The target is an HPr family phosphocarrier protein from Eubacteriales.

Target sequence: MLEKRYLISASGNAQPPPISALMQAANLFGCNIYIAAGSFHFDVKNYDELQRGLQPVRRVLVLCFDGADEEAAELRFHNLFGGFLKTA

Starting binder sequence: QTFLSELFSEDFNREVLEKFIERFAKKSGSGRAKEILERLIEKIEEAAKNGDFEAYLKYLNEFDRLIYEIIIKAQ

Backbone model:
């Protein structure tokens, strides 16, 4: 299992990836992909759960990747968030 | 910004979006909601095909916004 923290820019106009984009990316992989928020886990492959897990997003999003292709899934999400966390 | 939009369009999967719409329409009981969201999927697909990656991202954001608004109205 990989646990990764994604920082949303505190000083920038960083825009998170669209919910539907995250869901589509997650569904490319067989591993479990979920948001960890306190004692709650939100399945990123399920739109309703993903939407709830992104509310209320503050500054840090914790994603967990658990399965055979977890490294490939994490790399894809790293690239997606890298694009949105890069501010002017 | 354009190459970031292109990166997202590579993940486009109409079946994933349609599967969600089917489940969402059944749970909400709204055939109208399904019709509106299907029209957005058409625009998303067309934008990806045409290489209009700014429109692709815009329509994904609209897709998400409409789902949120429909859920709020249902409460």
């Amino acid at each position: 299992m990989l646990e990764k923290r994604y920082l949303i820019s505190a000083s920038g106009n960083a825009q998170p990836p669209p919910i539907s984009a995250l869901m589509q990316a997650a569904n490319l992989f067989g591993c479990n992909i979920y948001i960890a928020a306190g004692s709650f886990h939100f399945d990123v492959k399920n739109y309703d759960e993903l939407q709830r897990g992104l509310q209320p997003v503050r500054r840090v999003l914790v994603l967990c990747f658990d399965g055979a292709d977890e490294e490939a899934a994490e790399l894809r999400f790293h690239n997606l968030f890298g694009g949105f966390l890069k501010t002017a | 910004q354009t190459f970031l939009s292109e990166l997202f369009s590579e993940d486009f999967n109409r079946e994933v979006l349609e599967k969600f719409i089917e489940r969402f329409a059944k749970k909400s009981g709204s055939g109208r909601a399904k019709e509106i969201l299907e029209r957005l999927i058409e625009k998303i697909e067309e934008a990806a095909k045409n290489g209009d990656f700014e429109a692709y991202l815009k329509y994904l954001n609209e897709f998400d916004r409409l789902i949120y608004e429909i859920i709020i109205k249902a409460q």

Every structure shown here, and every stated effect on binding, comes from a structure prediction model and not from a laboratory measurement.

### F8L/F12E/L17A/Y68R

The mutant F8L/F12E/L17A/Y68R ranked far worse than the starting design, which remained the best design so far. Binder Phe8, in helix 1, had rested against target Pro17, Ala21, Leu80 and Phe84, while Leu17, in helix 2, covered target Gln24. Phe12 and Tyr68 made only marginal contact. The mutant could not be placed reliably on the target, so its new contacts are unknown. Loss of nonpolar bulk at positions 8 and 17 probably contributed, but the four substitutions cannot be separated.

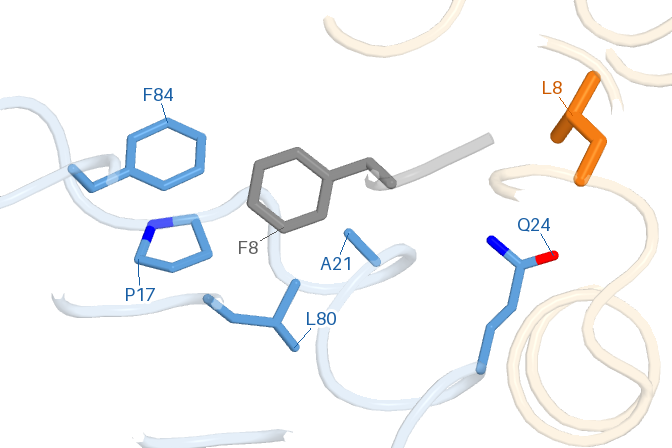
F8L laid onto the earlier design's pose, near target Pro17, Ala21, Gln24, Leu80 and Phe84; the old side chain is gray, the new one orange and the target's residues blue. Each close-up shows one of several predicted models, with close polar atoms joined by dashes; the text goes by what most predictions agree on, which may be fewer bonds.

### L57F

The single substitution L57F, in binder helix 4, ranked worse than the starting design and was not kept. Leu57 had touched only target Pro18; Phe57 reached Pro18, Ala21, Leu80 and Phe84. Elsewhere, however, binder Leu7 lost its backbone hydrogen bond to target Arg76 and its contact with Leu80. The larger aromatic ring suited the nonpolar surface, but its gain was perhaps offset by these losses in helix 1.

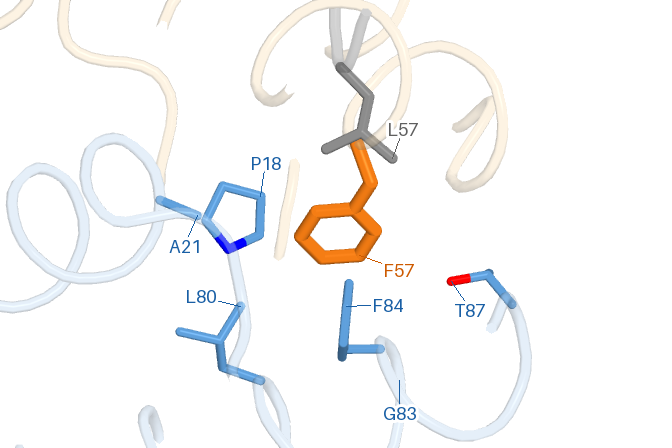
L57F beside target Pro18, Ala21, Leu80, Gly83, Phe84 and Thr87.

### D11E/L60M/D64N/I71T

Combining D11E, L60M, D64N and I71T gave a mutant far inferior by the score, and the starting design was retained. Binder Asp11 had formed a salt bridge with target Arg76, and Leu60 had lain against Pro18 and Ala21. Asp64 had hydrogen-bonded to target Ile19, Ser20 and Tyr47, whereas Ile71 was only near Gln51. No dependable pose emerged for the mutant. D64N exchanged a charged carboxylate for a neutral amide at a well-bonded position, a plausible source of trouble, though any of the four may have mattered.

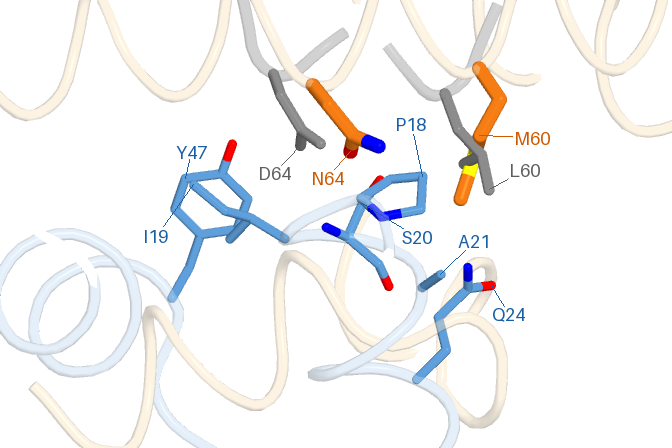
D64N and L60M laid onto the earlier design's pose, near target Pro18, Ile19, Ser20, Ala21, Gln24 and Tyr47.

### I71K

With I71K alone, the mutant ranked better than the starting design and became the best design so far. Ile71, near the end of binder helix 4, had made only slight contact with target Gln51. Lys71 was modelled in a salt bridge with target Asp48 and a hydrogen bond with Gln51. The likely reason is simple: a positive charge suits an acidic, polar patch better than a greasy side chain does.

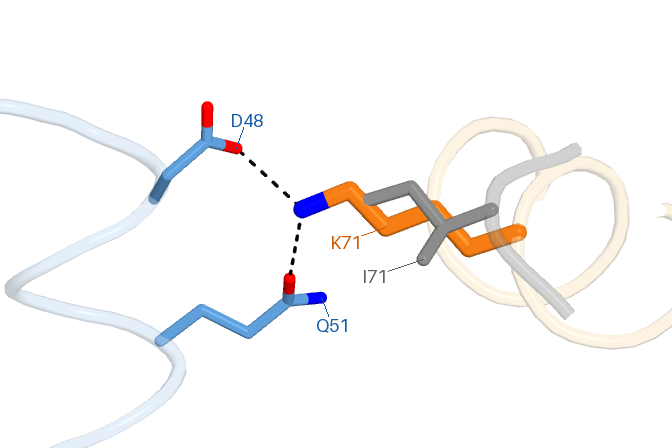
I71K beside target Asp48 and Gln51.

### V16L/L17M/Y68L

Tested on the Lys71 design, V16L/L17M/Y68L ranked lower, and the substitutions were dropped. In helix 2, Leu16 kept all of Val16's contacts, with target Met23, Gln24 and Asn27, and Met17 added Ser20 to Gln24. Leu68 stayed at the margin near Gln51, as Tyr68 had. Helix 4 fared less well: binder Leu60 lost Ala21, Asp64 lost its packing contact with Ser20, and Phe63 moved from Ser20 to Tyr47. That rearrangement may have outweighed the small gain at position 17, but no single substitution can be blamed.

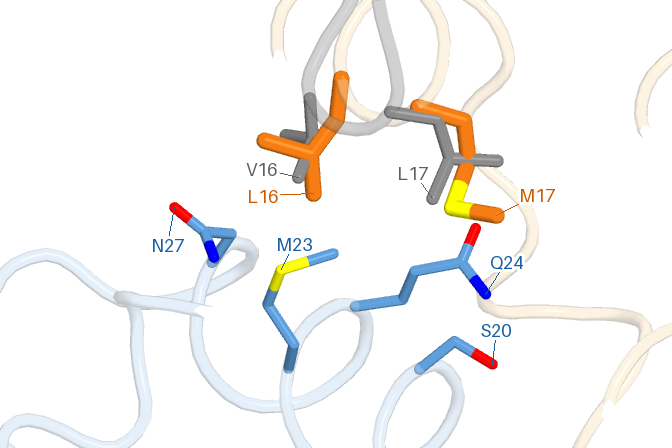
V16L and L17M beside target Ser20, Met23, Gln24 and Asn27.

### L57F, on the Lys71 design

Returned to on its own, now with Lys71 present, L57F ranked about level with the best design so far, which was left unchanged. Phe57 kept Leu57's contact with target Pro18 and added Phe84. This time no contacts were lost elsewhere. The extra aromatic contact was evidently tolerated, but brought no clear predicted benefit by itself.

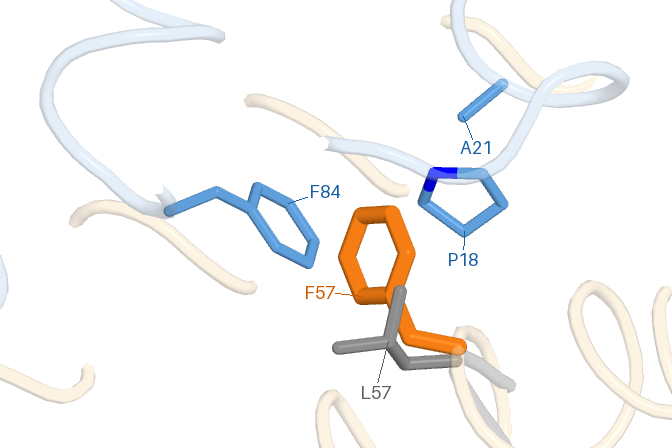
L57F in the Lys71 design, beside target Pro18, Ala21 and Phe84.

### L7I/L17M/L57Q

The mutant L7I/L17M/L57Q was inferior by the score, so the Lys71 design stood. Ile7 retained the backbone hydrogen bond to target Arg76 but lost the side-chain contact that Leu7 had made there. Met17 still lay on Gln24. Gln57 lost the contact with Pro18 altogether. A polar amide probably suits that nonpolar spot poorly, although the other two substitutions may have shared in the decline.

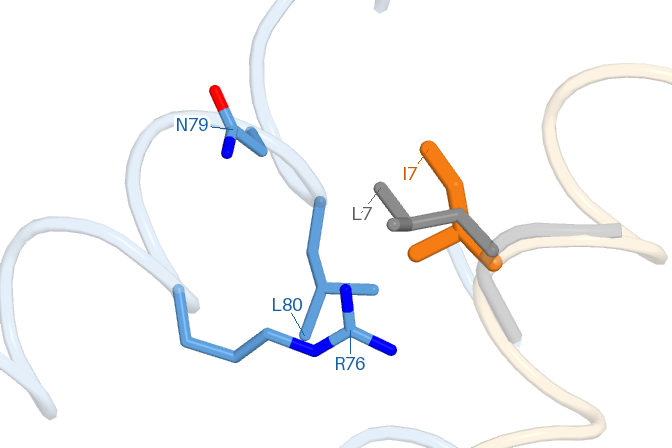
L7I beside target Arg76, Asn79 and Leu80.

### F8E/L17A/D64T

F8E/L17A/D64T ranked far below the best design so far and was rejected. Phe8 had rested on target Ala21 and Leu80, Leu17 on Gln24, and Asp64 had held its hydrogen bonds to Ile19, Ser20 and Tyr47. In the mutant the binder sat differently on the target: Glu8 formed a salt bridge with Arg59 and backbone hydrogen bonds with Arg59 and Val60, Thr64 hydrogen-bonded to Arg58, and Ala17 had no lasting contact. A negative charge at position 8 probably favored the arginines over the original nonpolar site.

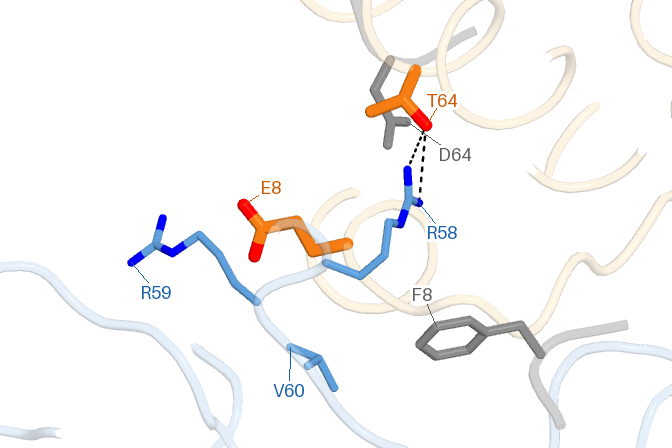
D64T and F8E near target Arg58, Arg59 and Val60, with the old binder laid onto the new pose.

### V16L/L57F/L60N

The triple mutant V16L/L57F/L60N ranked higher than the Lys71 design and replaced it as the best design so far. Leu16 kept Val16's contacts with target Met23, Gln24 and Asn27. Phe57 extended from Pro18 to Ala21, Leu80 and Phe84. Asn60 stayed against Pro18 and Ala21, as Leu60 had, while its side chain hydrogen-bonded to Ser20 and Gln24 and its backbone to Ser20. Two minor contacts disappeared, Asp11 with Leu28 and Asp64 with Ser20. Asn60's polar amide plausibly helped beside those polar residues, but the three substitutions were not tested apart here.

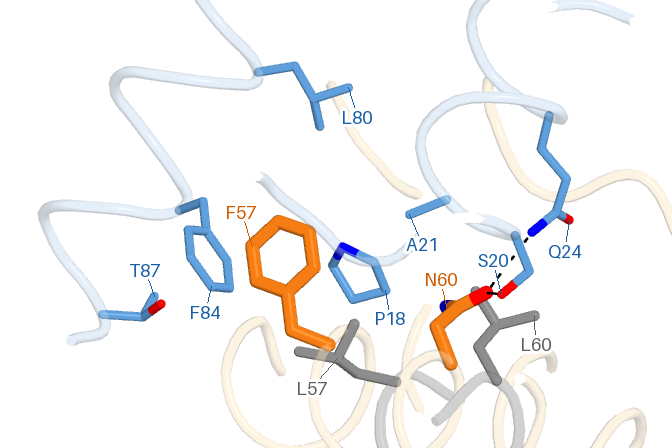
L60N and L57F beside target Pro18, Ser20, Ala21, Gln24, Leu80, Phe84 and Thr87.

### F8L/L17M/N60H

Against this new best, F8L/L17M/N60H ranked worse and was set aside. Leu8 lost the contact Phe8 had made with target Leu80. Met17 touched Ser20 as well as Gln24. His60 remained near Pro18, Ser20 and Ala21 and kept a hydrogen bond to Ser20, but gave up the one to Gln24 and the backbone bond to Ser20. The thinner hydrogen bonding at position 60 is one likely factor; the smaller side chain at position 8 is another.

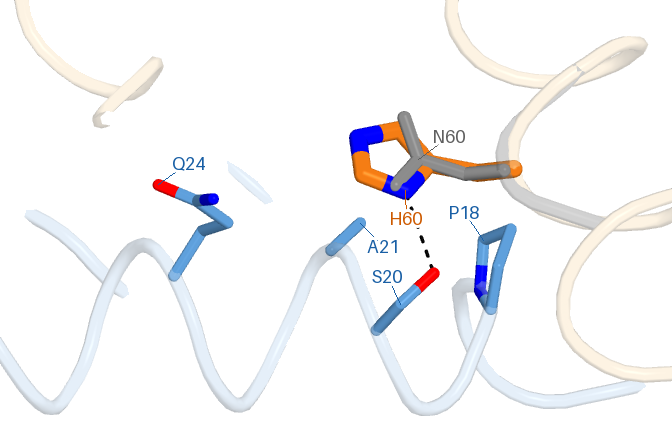
N60H beside target Pro18, Ser20, Ala21 and Gln24.

### N13I/L17Y/F57W/N60Q

Carrying N13I, L17Y, F57W and N60Q together, the next mutant was far inferior by the score, and the best design so far was unchanged. Ile13, in the loop before helix 2, lost Asn13's backbone hydrogen bond to target Gln24. Tyr17 moved from Gln24 to Met23. Trp57 gained Pro17 and Phe81 but lost Leu80. Gln60 kept its side-chain bonds to Ser20 and Gln24 but not the backbone bond or Ala21. Binder Asp11 also lost its salt bridge with Arg76. The added bulk may have shifted the binder, though no one substitution can be singled out.

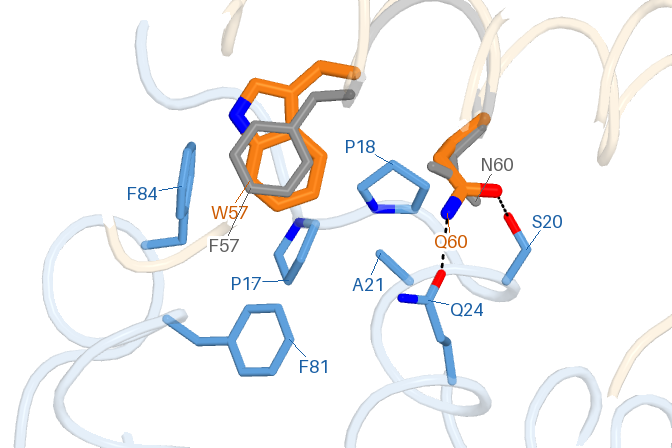
F57W and N60Q beside target Pro17, Pro18, Ser20, Ala21, Gln24, Phe81 and Phe84.

### L7K/E10R/I67A

L7K/E10R/I67A ranked worse than the best design so far and was not carried forward. Lys7 kept Leu7's contact with target Arg76 but lost Asn79. Arg10, like Glu10, only grazed Leu28. In helix 4, Ala67 gave up most of Ile67's contact with Tyr47. Placing two positive charges in the neighborhood of target Arg76 was probably unfavorable, and the lost bulk at position 67 may have added to the effect.

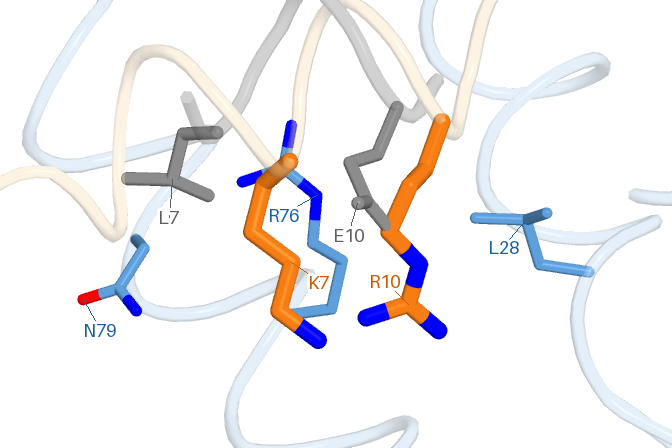
L7K and E10R beside target Leu28, Arg76 and Asn79.

### L17M

Tested alone, L17M ranked lower than the best design so far, which kept Leu17. Both side chains lay against target Gln24, and no other contact changed. The contacts therefore do not explain the result.

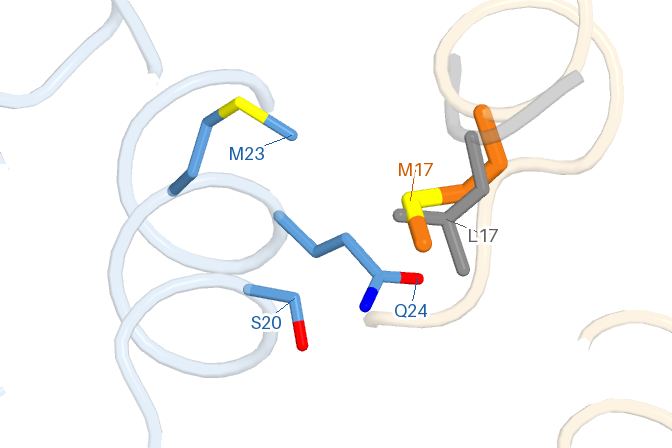
L17M beside target Ser20, Met23 and Gln24.

### F3Y/F8Q/E54A

F3Y/F8Q/E54A left the ranking about the same, and the substitutions were not adopted. Tyr3 moved from target Asn79 to Gly82, and Gln8 exchanged Leu80 for Arg76; position 54 touched nothing before or after. Around them, binder Glu6 gained a backbone hydrogen bond to Arg76, while Leu7 lost its contact with Arg76 and Asp64 its packing on Tyr47. Gains and losses seem to have roughly balanced, so an uncharged polar residue at position 8 was tolerated in this setting.

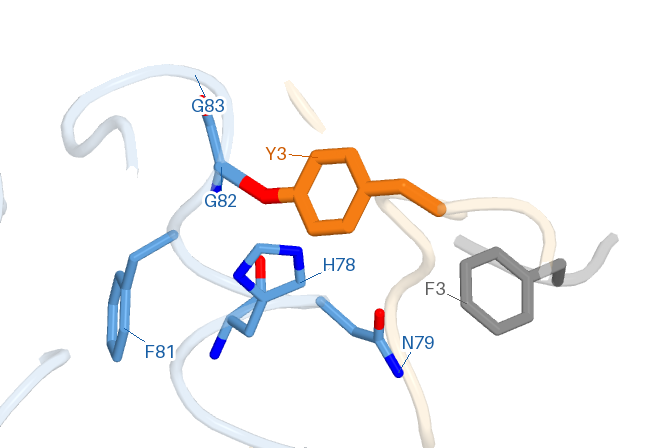
F3Y near target His78, Asn79, Phe81, Gly82 and Gly83, with the old binder laid onto the new pose.

### F8Y/E10H/D11S/Y56P

The mutant F8Y/E10H/D11S/Y56P ranked worse, leaving the best design so far in place. Tyr8 moved from target Leu80 to Ala21 and Gln24, His10 stayed marginal, and Ser11 replaced Asp11's salt bridge with a hydrogen bond to Arg76. Pro56 lost Tyr56's slight contacts. In the same helix, Phe57 lost Leu80, and Asn60 lost Ala21 and its backbone bond to Ser20. Proline fits poorly inside a helix and may have disturbed those neighbors, but the other substitutions could also have contributed.

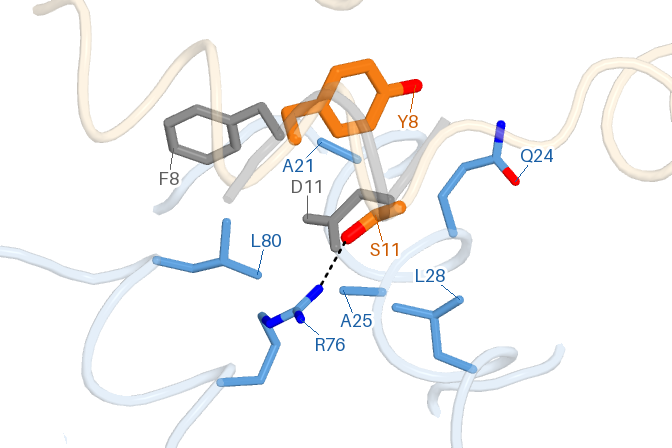
D11S and F8Y beside target Ala21, Gln24, Ala25, Leu28, Arg76 and Leu80.

### R14P

R14P, a single substitution at the start of binder helix 2, ranked far worse than the best design so far and was discarded. Arg14 had made no lasting contact with the target, so no lost interaction explains the drop. The mutant also lacked a trustworthy pose. Proline's rigid ring probably disturbed the binder's own backbone.

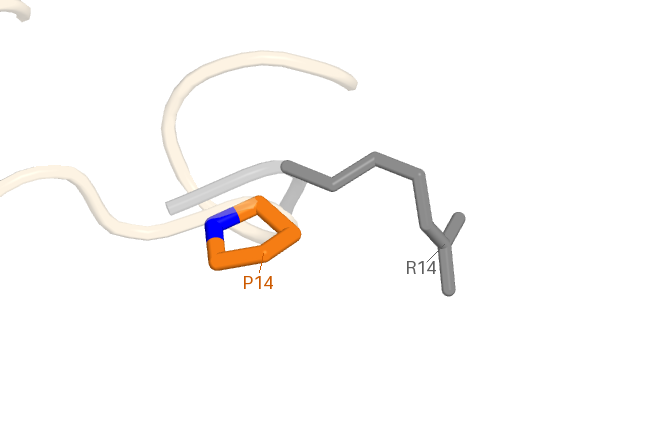
R14P laid onto the earlier design's pose, with no target residue close enough to be drawn.

### S9T/D11A/L17M/F20Y

The mutant S9T/D11A/L17M/F20Y ranked better than the best design so far and took its place. Position 9 made no contact before or after. Ala11 gave up Asp11's salt bridge with target Arg76 and kept only fringe contacts. Met17 touched Ser20 as well as Gln24. Tyr20 kept Phe20's contact with Tyr47, added Met23, and its side chain hydrogen-bonded to the backbone of Tyr47. Nearby, binder Phe24 also came to rest on Tyr47. The hydroxyl at position 20 is a plausible source of improvement, but the credit belongs to the set; L17M had ranked lower by itself.

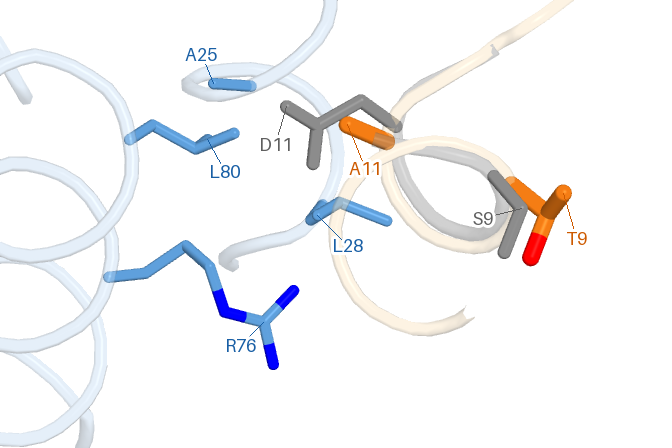
D11A and S9T beside target Ala25, Leu28, Arg76 and Leu80.

### The overall best design

This last mutant was the overall best, and it ranked far better than the starting design. It carried S9T, D11A, V16L, L17M, F20Y, L57F, L60N and I71K.

Final binder sequence: QTFLSELFTEAFNRELMEKYIERFAKKSGSGRAKEILERLIEKIEEAAKNGDFEAYFKYNNEFDRLIYEIKIKAQ

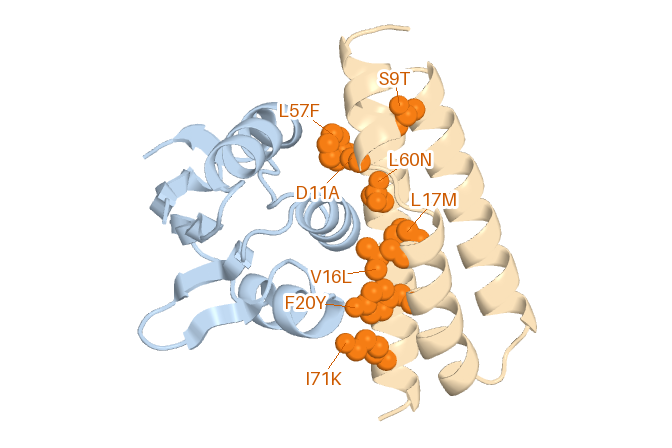
The whole final complex, with the target pale blue, the binder pale orange and the side chains that differ from the start shown as orange spheres.

### What this target wants from a binder

The predictions favor a binder that pairs nonpolar contacts with well-placed polar ones. The clearest lesson is at position 71, where lysine alone brought an improvement by meeting target Asp48 and Gln51. Farther up helix 4, position 64 favors aspartate, which bonds to Ile19, Ser20 and Tyr47; asparagine and threonine there appeared only in mutants that ranked far worse, always with other substitutions. Position 60 favors asparagine, which bonds to Ser20 and Gln24, over histidine or glutamine, though again only in combinations.

Position 57 needs a nonpolar side chain against Pro18, Ala21 and Phe84. Phenylalanine belonged to a successful set but did not help alone, and glutamine lost the contact. In helix 2, leucine at 16 covers Met23, Gln24 and Asn27, and tyrosine at 20 can both touch and hydrogen-bond to Tyr47. Methionine at 17 is supported only within the final set.

In helix 1, leucine at 7 and phenylalanine at 8 supply nonpolar contact near Leu80. Glutamine at 8 was tolerated in one combination, while glutamate accompanied a changed pose. An acid at 11 is not essential, since alanine was part of the final improvement. The predictions advise against proline at position 14 and, less certainly, against adding positive charge near target Arg76.